Scientist: The target is a 2Fe-2S ferredoxin-type domain-containing protein from Alcaligenes.

Target sequence: MSSPTKTLHLNINRVDLQTMDVSPDLPMIDFLHEHAGLTGTHLGCGMGICHACVVIVDHPDGRSEEIQTCITPASYFEGKKIRTIEAHAQRDAQDKVTQLHPVQQAFLEHFAFQCGYCTPGFVNAGIVLYESLQKQPVSREQVEAKVSEGLQNHICRCTGYVRYHQAMRDLILATPGMVS

Starting minibinder: EKFKIYLIESGKDEDGEDYHIFEVYKDGKFLFETEVEGDEEDDEVPLRIISNLMGTKNIDYEFEILN

In silico complex, binder last:
Amino acid sequence: MSSPTKTLHLNINRVDLQTMDVSPDLPMIDFLHEHAGLTGTHLGCGMGICHACVVIVDHPDGRSEEIQTCITPASYFEGKKIRTIEAHAQRDAQDKVTQLHPVQQAFLEHFAFQCGYCTPGFVNAGIVLYESLQKQPVSREQVEAKVSEGLQNHICRCTGYVRYHQAMRDLILATPGMVS
Amino acid sequence: EKFKIYLIESGKDEDGEDYHIFEVYKDGKFLFETEVEGDEEDDEVPLRIISNLMGTKNIDYEFEILN
């Protein structure tokens, strides 16, 4: 006997969504694609290993974390504030991008990708790292370790992940207030 | 604010597979070059790369084939 459906109340990209008749077991990535119309989050391995599918969860205490959407039901995200790849760039009234997030710009400038499939996950991981360093700067000697810690679980099948790491290292070193 | 995508080379590799090389610029500045395998010249791959990075398919761009 399947679990009864429920109405989900989610906050995604600062938009409150109410979605009726949702299975409590529906994976968040399927919710994003099928109910929220947000297709920028990509399914990778489907097993929680490659991290291509992560979104950002913002906690009330000011910390953020990345969470895999392929193995986590949409119902887990109720009461949380979620950001997806679609929310990071600034947009005008015609929905055209006017300014990229510094992490997106750094990845573009370093050509950190090839096919781009894993890029949304790397962008989200990079943003969590970027924002954490805005709050708690590190010494120059700690930068490489912090970049590895933030990105090491992300796997890119099409290109070497090295350029994502290089882009974050360079961005951190160039951004006032991140290095003490 | 506008991307420019150029198809700069098409050919066949040592295995007889078609390849295409694209260069991408933004506001006159070179961003990246990418090689695409396939038998069609199209800007789908560089556009998909840009859209995955930016989180939108609403991209202002021009596409040109260079000889």

All structures and binding outcomes here are computer predictions, not measurements.

Binder Lys26, on strand 2, has no steady contact, while helix residue Leu53 touches target Gln104, Leu108, Phe113 and Thr119. Is Lys26→Gln + Leu53→Thr bad news for predicted binding?

Colleague: No, it's good news, and this becomes the current lead. Gln26 hydrogen-bonds to target Gln105. Thr53 loses Phe113 but keeps the other contacts, including a backbone hydrogen bond to Gln104. The added bond or the smaller side chain may help, but neither swap is isolated.

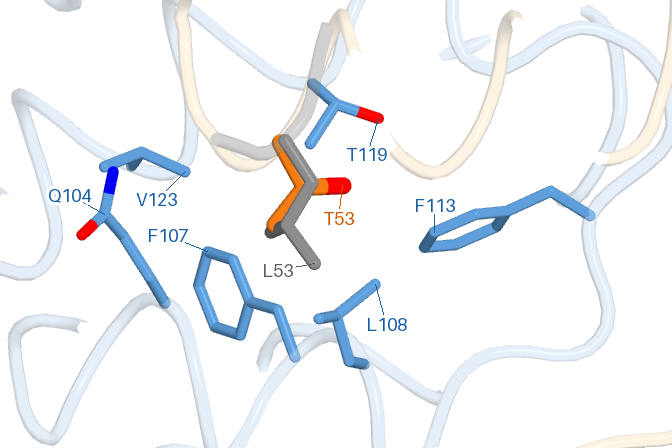
Leu53→Thr near target Gln104, Leu108 and Thr119, with the old side chain gray, the new orange and target residues blue. Throughout, dashed lines are the polar contacts of just the one model drawn; a bond that most other predictions lack is treated as absent in the text.

Scientist: Binder Thr34, on strand 3, has no steady partner. Does Thr34→Ala strengthen predicted binding?

Colleague: No, it stays about the same, so the current lead stands. Ala34 touches target Phe111, but a methyl group probably buries too little surface to matter.

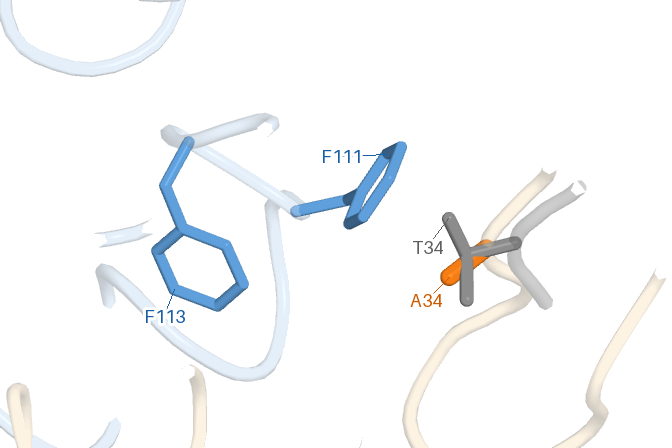
Thr34→Ala near target Phe111 and Phe113.

Scientist: Assume Thr34→Glu + Thr53→Glu is introduced, replacing that free threonine and the one against target Gln104, Leu108 and Thr119. Is binding predicted to drop?

Colleague: Yes, sharply. Glu34 reaches target Phe111, while Glu53 loses Leu108. Placing charges beside these hydrophobic residues is probably costly, though either swap could be responsible.

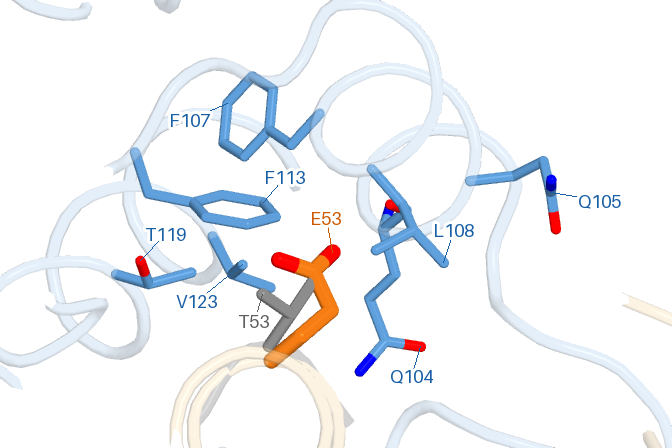
Thr53→Glu near target Gln104, Leu108 and Thr119.

Scientist: In the binder's helix, Ile50 grazes target Leu108, which Thr53 also contacts. How would you categorise Ile50→Val + Thr53→Trp?

Colleague: Strongly affinity-reducing, in the prediction. The binder can't be placed reliably, so its new contacts are unknown. Tryptophan may overcrowd the space around position 53, but the shorter valine could contribute.

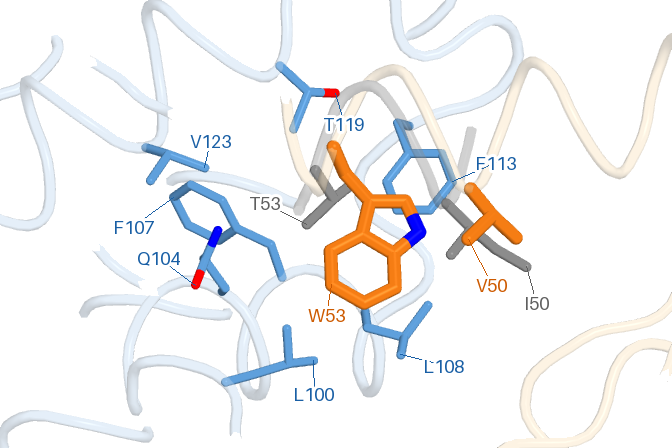
Ile50→Val + Thr53→Trp near target Gln104, Leu108 and Phe113.

Scientist: The binder's terminal Glu1 touches target Val97, Thr98 and Gln99, with a backbone-to-backbone hydrogen bond to Val97. Does Glu1→Met reduce predicted affinity?

Colleague: No, it raises it, making this the current lead. Met1 keeps that bond and trades target Thr98 for Leu100. Its flexible, nonpolar side chain likely suits Val97 and Leu100 better than a carboxylate does.

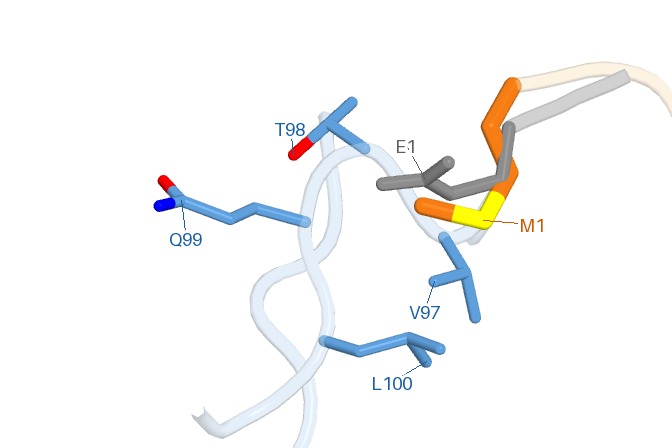
Glu1→Met beside target Val97 through Leu100.

Scientist: Binder Asn52, in the helix, touches target His42, Gly116 and Pro120 and hydrogen-bonds to Gly116's backbone. May I ask whether Asn52→Tyr is bad news?

Colleague: Neither good nor bad for predicted binding, so Asn52 stays. Tyr52 lies against target His42, Gly116 and Tyr117, and aromatic packing perhaps offsets the lost hydrogen bond.

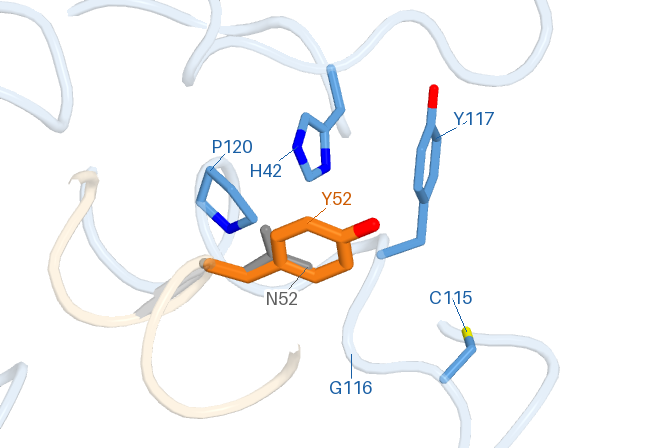
Asn52→Tyr near target His42, Gly116 and Tyr117.

Scientist: A turn before that asparagine, binder Arg48 hydrogen-bonds to the backbone of target Cys115. Does Arg48→Asp + Asn52→His strengthen binding?

Colleague: No, modelled binding is about the same, and neither swap is kept. Asp48 has no stable contact, while His52 still touches target His42 and bonds to Gly116. Histidine seems able to stand in for asparagine, and the arginine's bond looks dispensable.

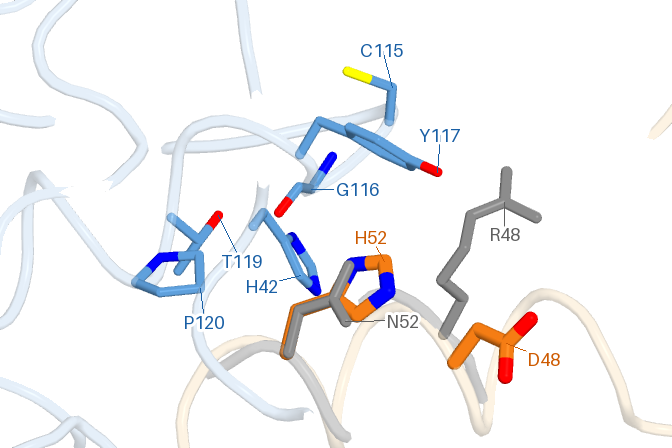
Arg48→Asp + Asn52→His near target His42, Cys115 and Gly116.

Scientist: Val45, in the binder's helix, just brushes target Gln114. Assuming Val45→Tyr, is binding predicted to drop?

Colleague: No, it stays level, and the current lead is unchanged. Tyr45 rests against Gln114 and hydrogen-bonds to its backbone, but binder Met1 loses its bond to target Val97. Those changes may cancel.

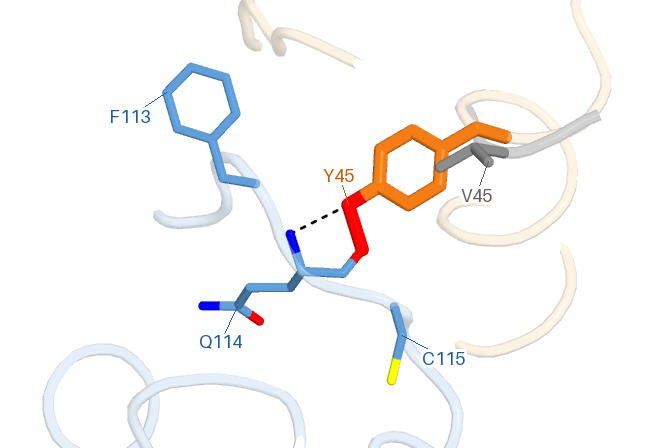
Val45→Tyr near target Phe113, Gln114 and Cys115.

Scientist: Categorise Val45→Lys + Ile50→Leu, where the old helix residues only skim target Gln114 and Leu108, respectively.

Colleague: Predicted to be affinity-enhancing, and this variant becomes the current lead. Lys45 still hardly reaches Gln114, whereas Leu50 settles against Leu108. Leucine's different branching plausibly improves the fit, although the pair doesn't separate that from lysine's effect.

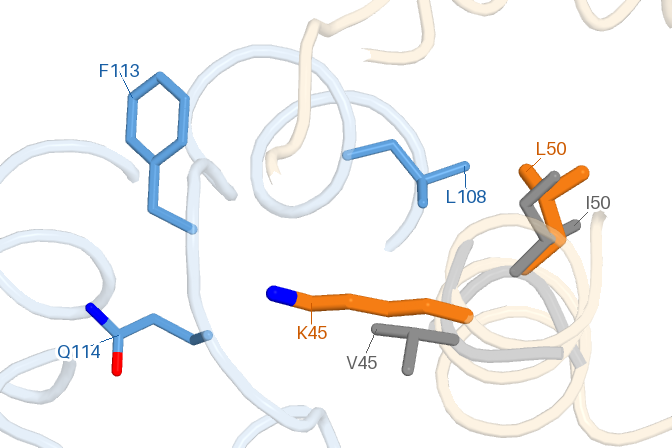
Val45→Lys + Ile50→Leu near target Leu108, Phe113 and Gln114.

Scientist: Binder Leu50 now meets target Leu108, and binder Asp60, in a loop, grazes target Lys96. Does Leu50→Tyr + Asp60→Thr reduce computed affinity?

Colleague: Yes, greatly. Tyr50 still meets Leu108 and Thr60 has no steady partner. Binder Asp27 gains a salt bridge to Lys96, but Met1 loses its hold on target Val97 and Gln99. The bulky ring may shift the binder, though the swap at 60 could share the blame.

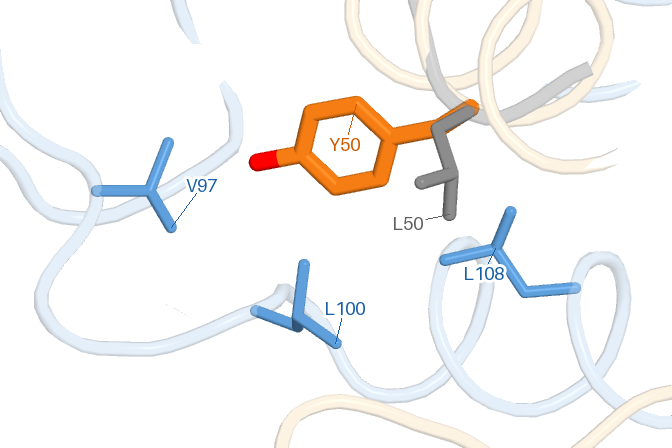
Leu50→Tyr near target Val97, Leu100 and Leu108.

Scientist: Met54, at the end of the binder's helix, nestles against target Val97 and Leu100. Is Met54→Trp bad news for predicted binding?

Colleague: Yes, it is. Trp54 keeps both partners, but binder Met1 loses its backbone bond to Val97, and binder Phe32 leaves target Leu108. Despite some new contacts elsewhere, the rigid ring probably fits less well than flexible methionine.

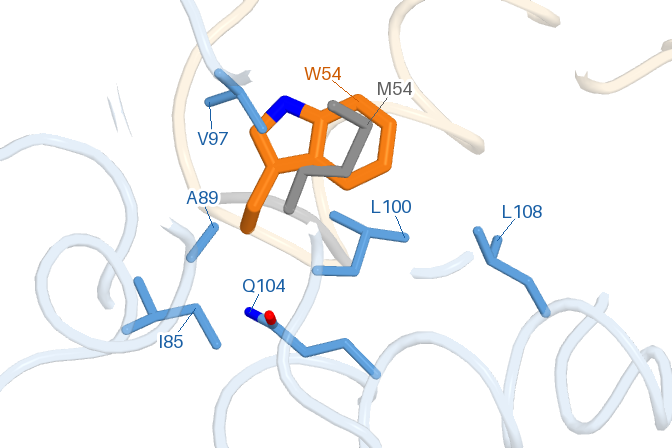
Met54→Trp near target Val97 and Leu100.

Scientist: Binder Met1 touches target Val97, Gln99 and Leu100, while binder loop residue Thr56 skims target Arg91 and Val97. Does Met1→Thr + Thr56→Tyr strengthen binding?

Colleague: No, predicted binding gets much weaker. Thr1 keeps the backbone bond to Val97 and adds a hydrogen bond to target Thr98, but loses methionine's packing. Tyr56 leans on Arg91. The lost nonpolar contact is a likely cause, though tyrosine's share is unknown.

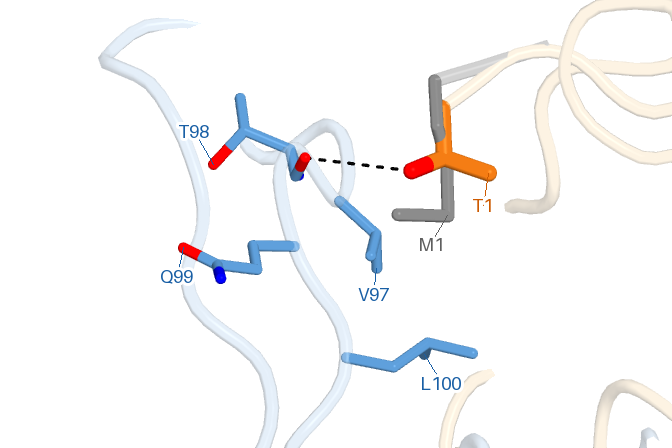
Met1→Thr beside target Val97 through Leu100.

Scientist: Assume Asp60→Val is introduced, where the binder's loop just reaches target Lys96. Is binding expected to drop?

Colleague: No, it's expected to stay level, so Asp60 remains. Val60 rests against Lys96, probably too peripheral a contact to add much.

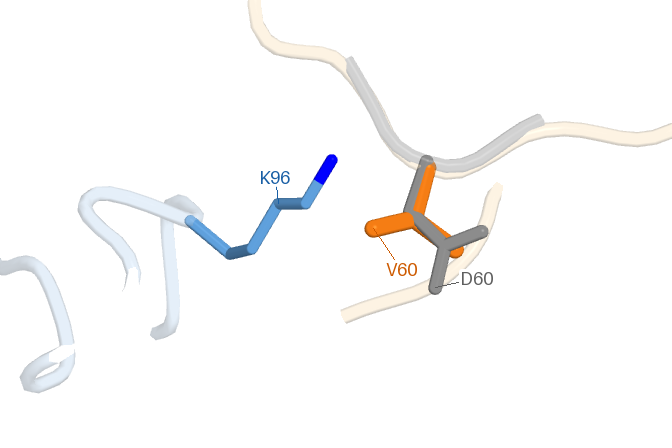
Asp60→Val beside target Lys96.

Scientist: Does Arg48→Tyr, replacing the helix residue bonded to target Cys115's backbone, reduce predicted affinity?

Colleague: No, it leaves it about as is, and Arg48 stays. Tyr48 touches Cys115 without the hydrogen bond, again suggesting that this bond contributes little.

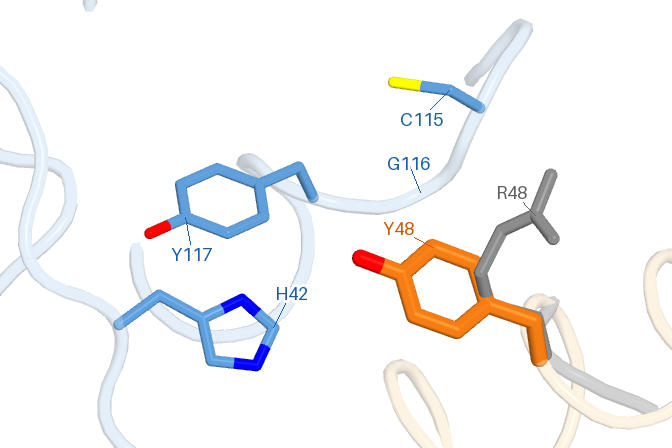
Arg48→Tyr near target His42 and Cys115.

Scientist: Binder Met1 still lies along target Val97, Gln99 and Leu100. Is Met1→Ser bad news?

Colleague: Yes, predicted binding weakens. Ser1 hydrogen-bonds to the backbone of target Thr98 instead of Val97, and the packing disappears. Binder Phe32 also loses target Leu108. As with threonine, polar bonds seem a poor substitute for methionine's nonpolar reach.

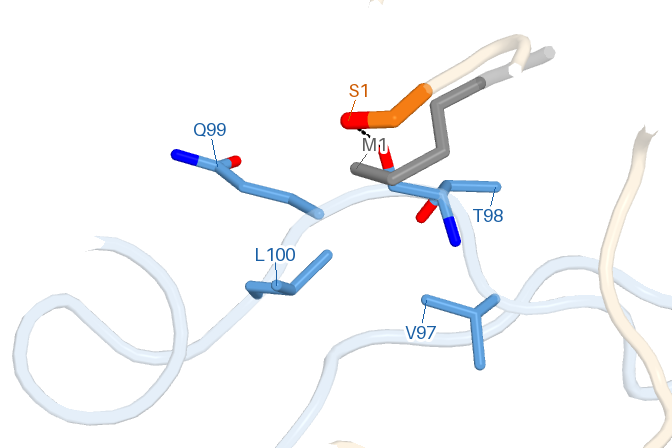
Met1→Ser beside target Val97 through Leu100.

Scientist: Which variant ranks best overall?

Colleague: The one carrying Glu1→Met + Lys26→Gln + Val45→Lys + Ile50→Leu + Leu53→Thr. It is predicted to bind far better than the start, with a confidently modelled interface.

Its sequence: MKFKIYLIESGKDEDGEDYHIFEVYQDGKFLFETEVEGDEEDDEKPLRILSNTMGTKNIDYEFEILN

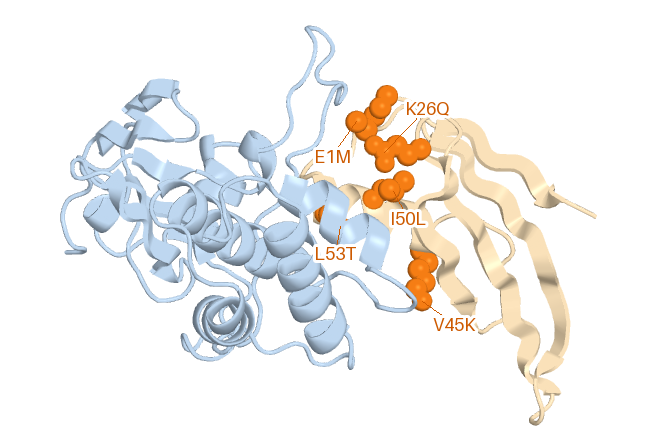
The final complex, with the target pale blue, the binder pale orange and side chains that differ from the start as orange spheres.

Scientist: What does this target want from a binder?

Colleague: The predictions favor moderately sized nonpolar side chains over target Val97, Leu100 and Leu108. Binder Met1 and Met54 cover the first two, and single swaps support methionine at both positions. Binder Leu31, Phe32 and Leu50 gather around Leu108, alongside a compact, uncharged Thr53.

Hydrogen bonds surround that core, from binder Gln26 to target Gln105, binder Asn52 to target Gly116, and binder Asn58 to target Gln94 and Asp95. The evidence for Gln26, Lys45, Leu50 and Thr53 comes only from paired swaps.

Single swaps at binder positions 34, 45, 48, 52 and 60 change little, even when they add contacts. The predictions disfavor short polar or acidic residues at 1 and tryptophan at 54. Less certainly, because those swaps come in pairs, they also disfavor large rings at 50 or 53 and a negative charge at 53.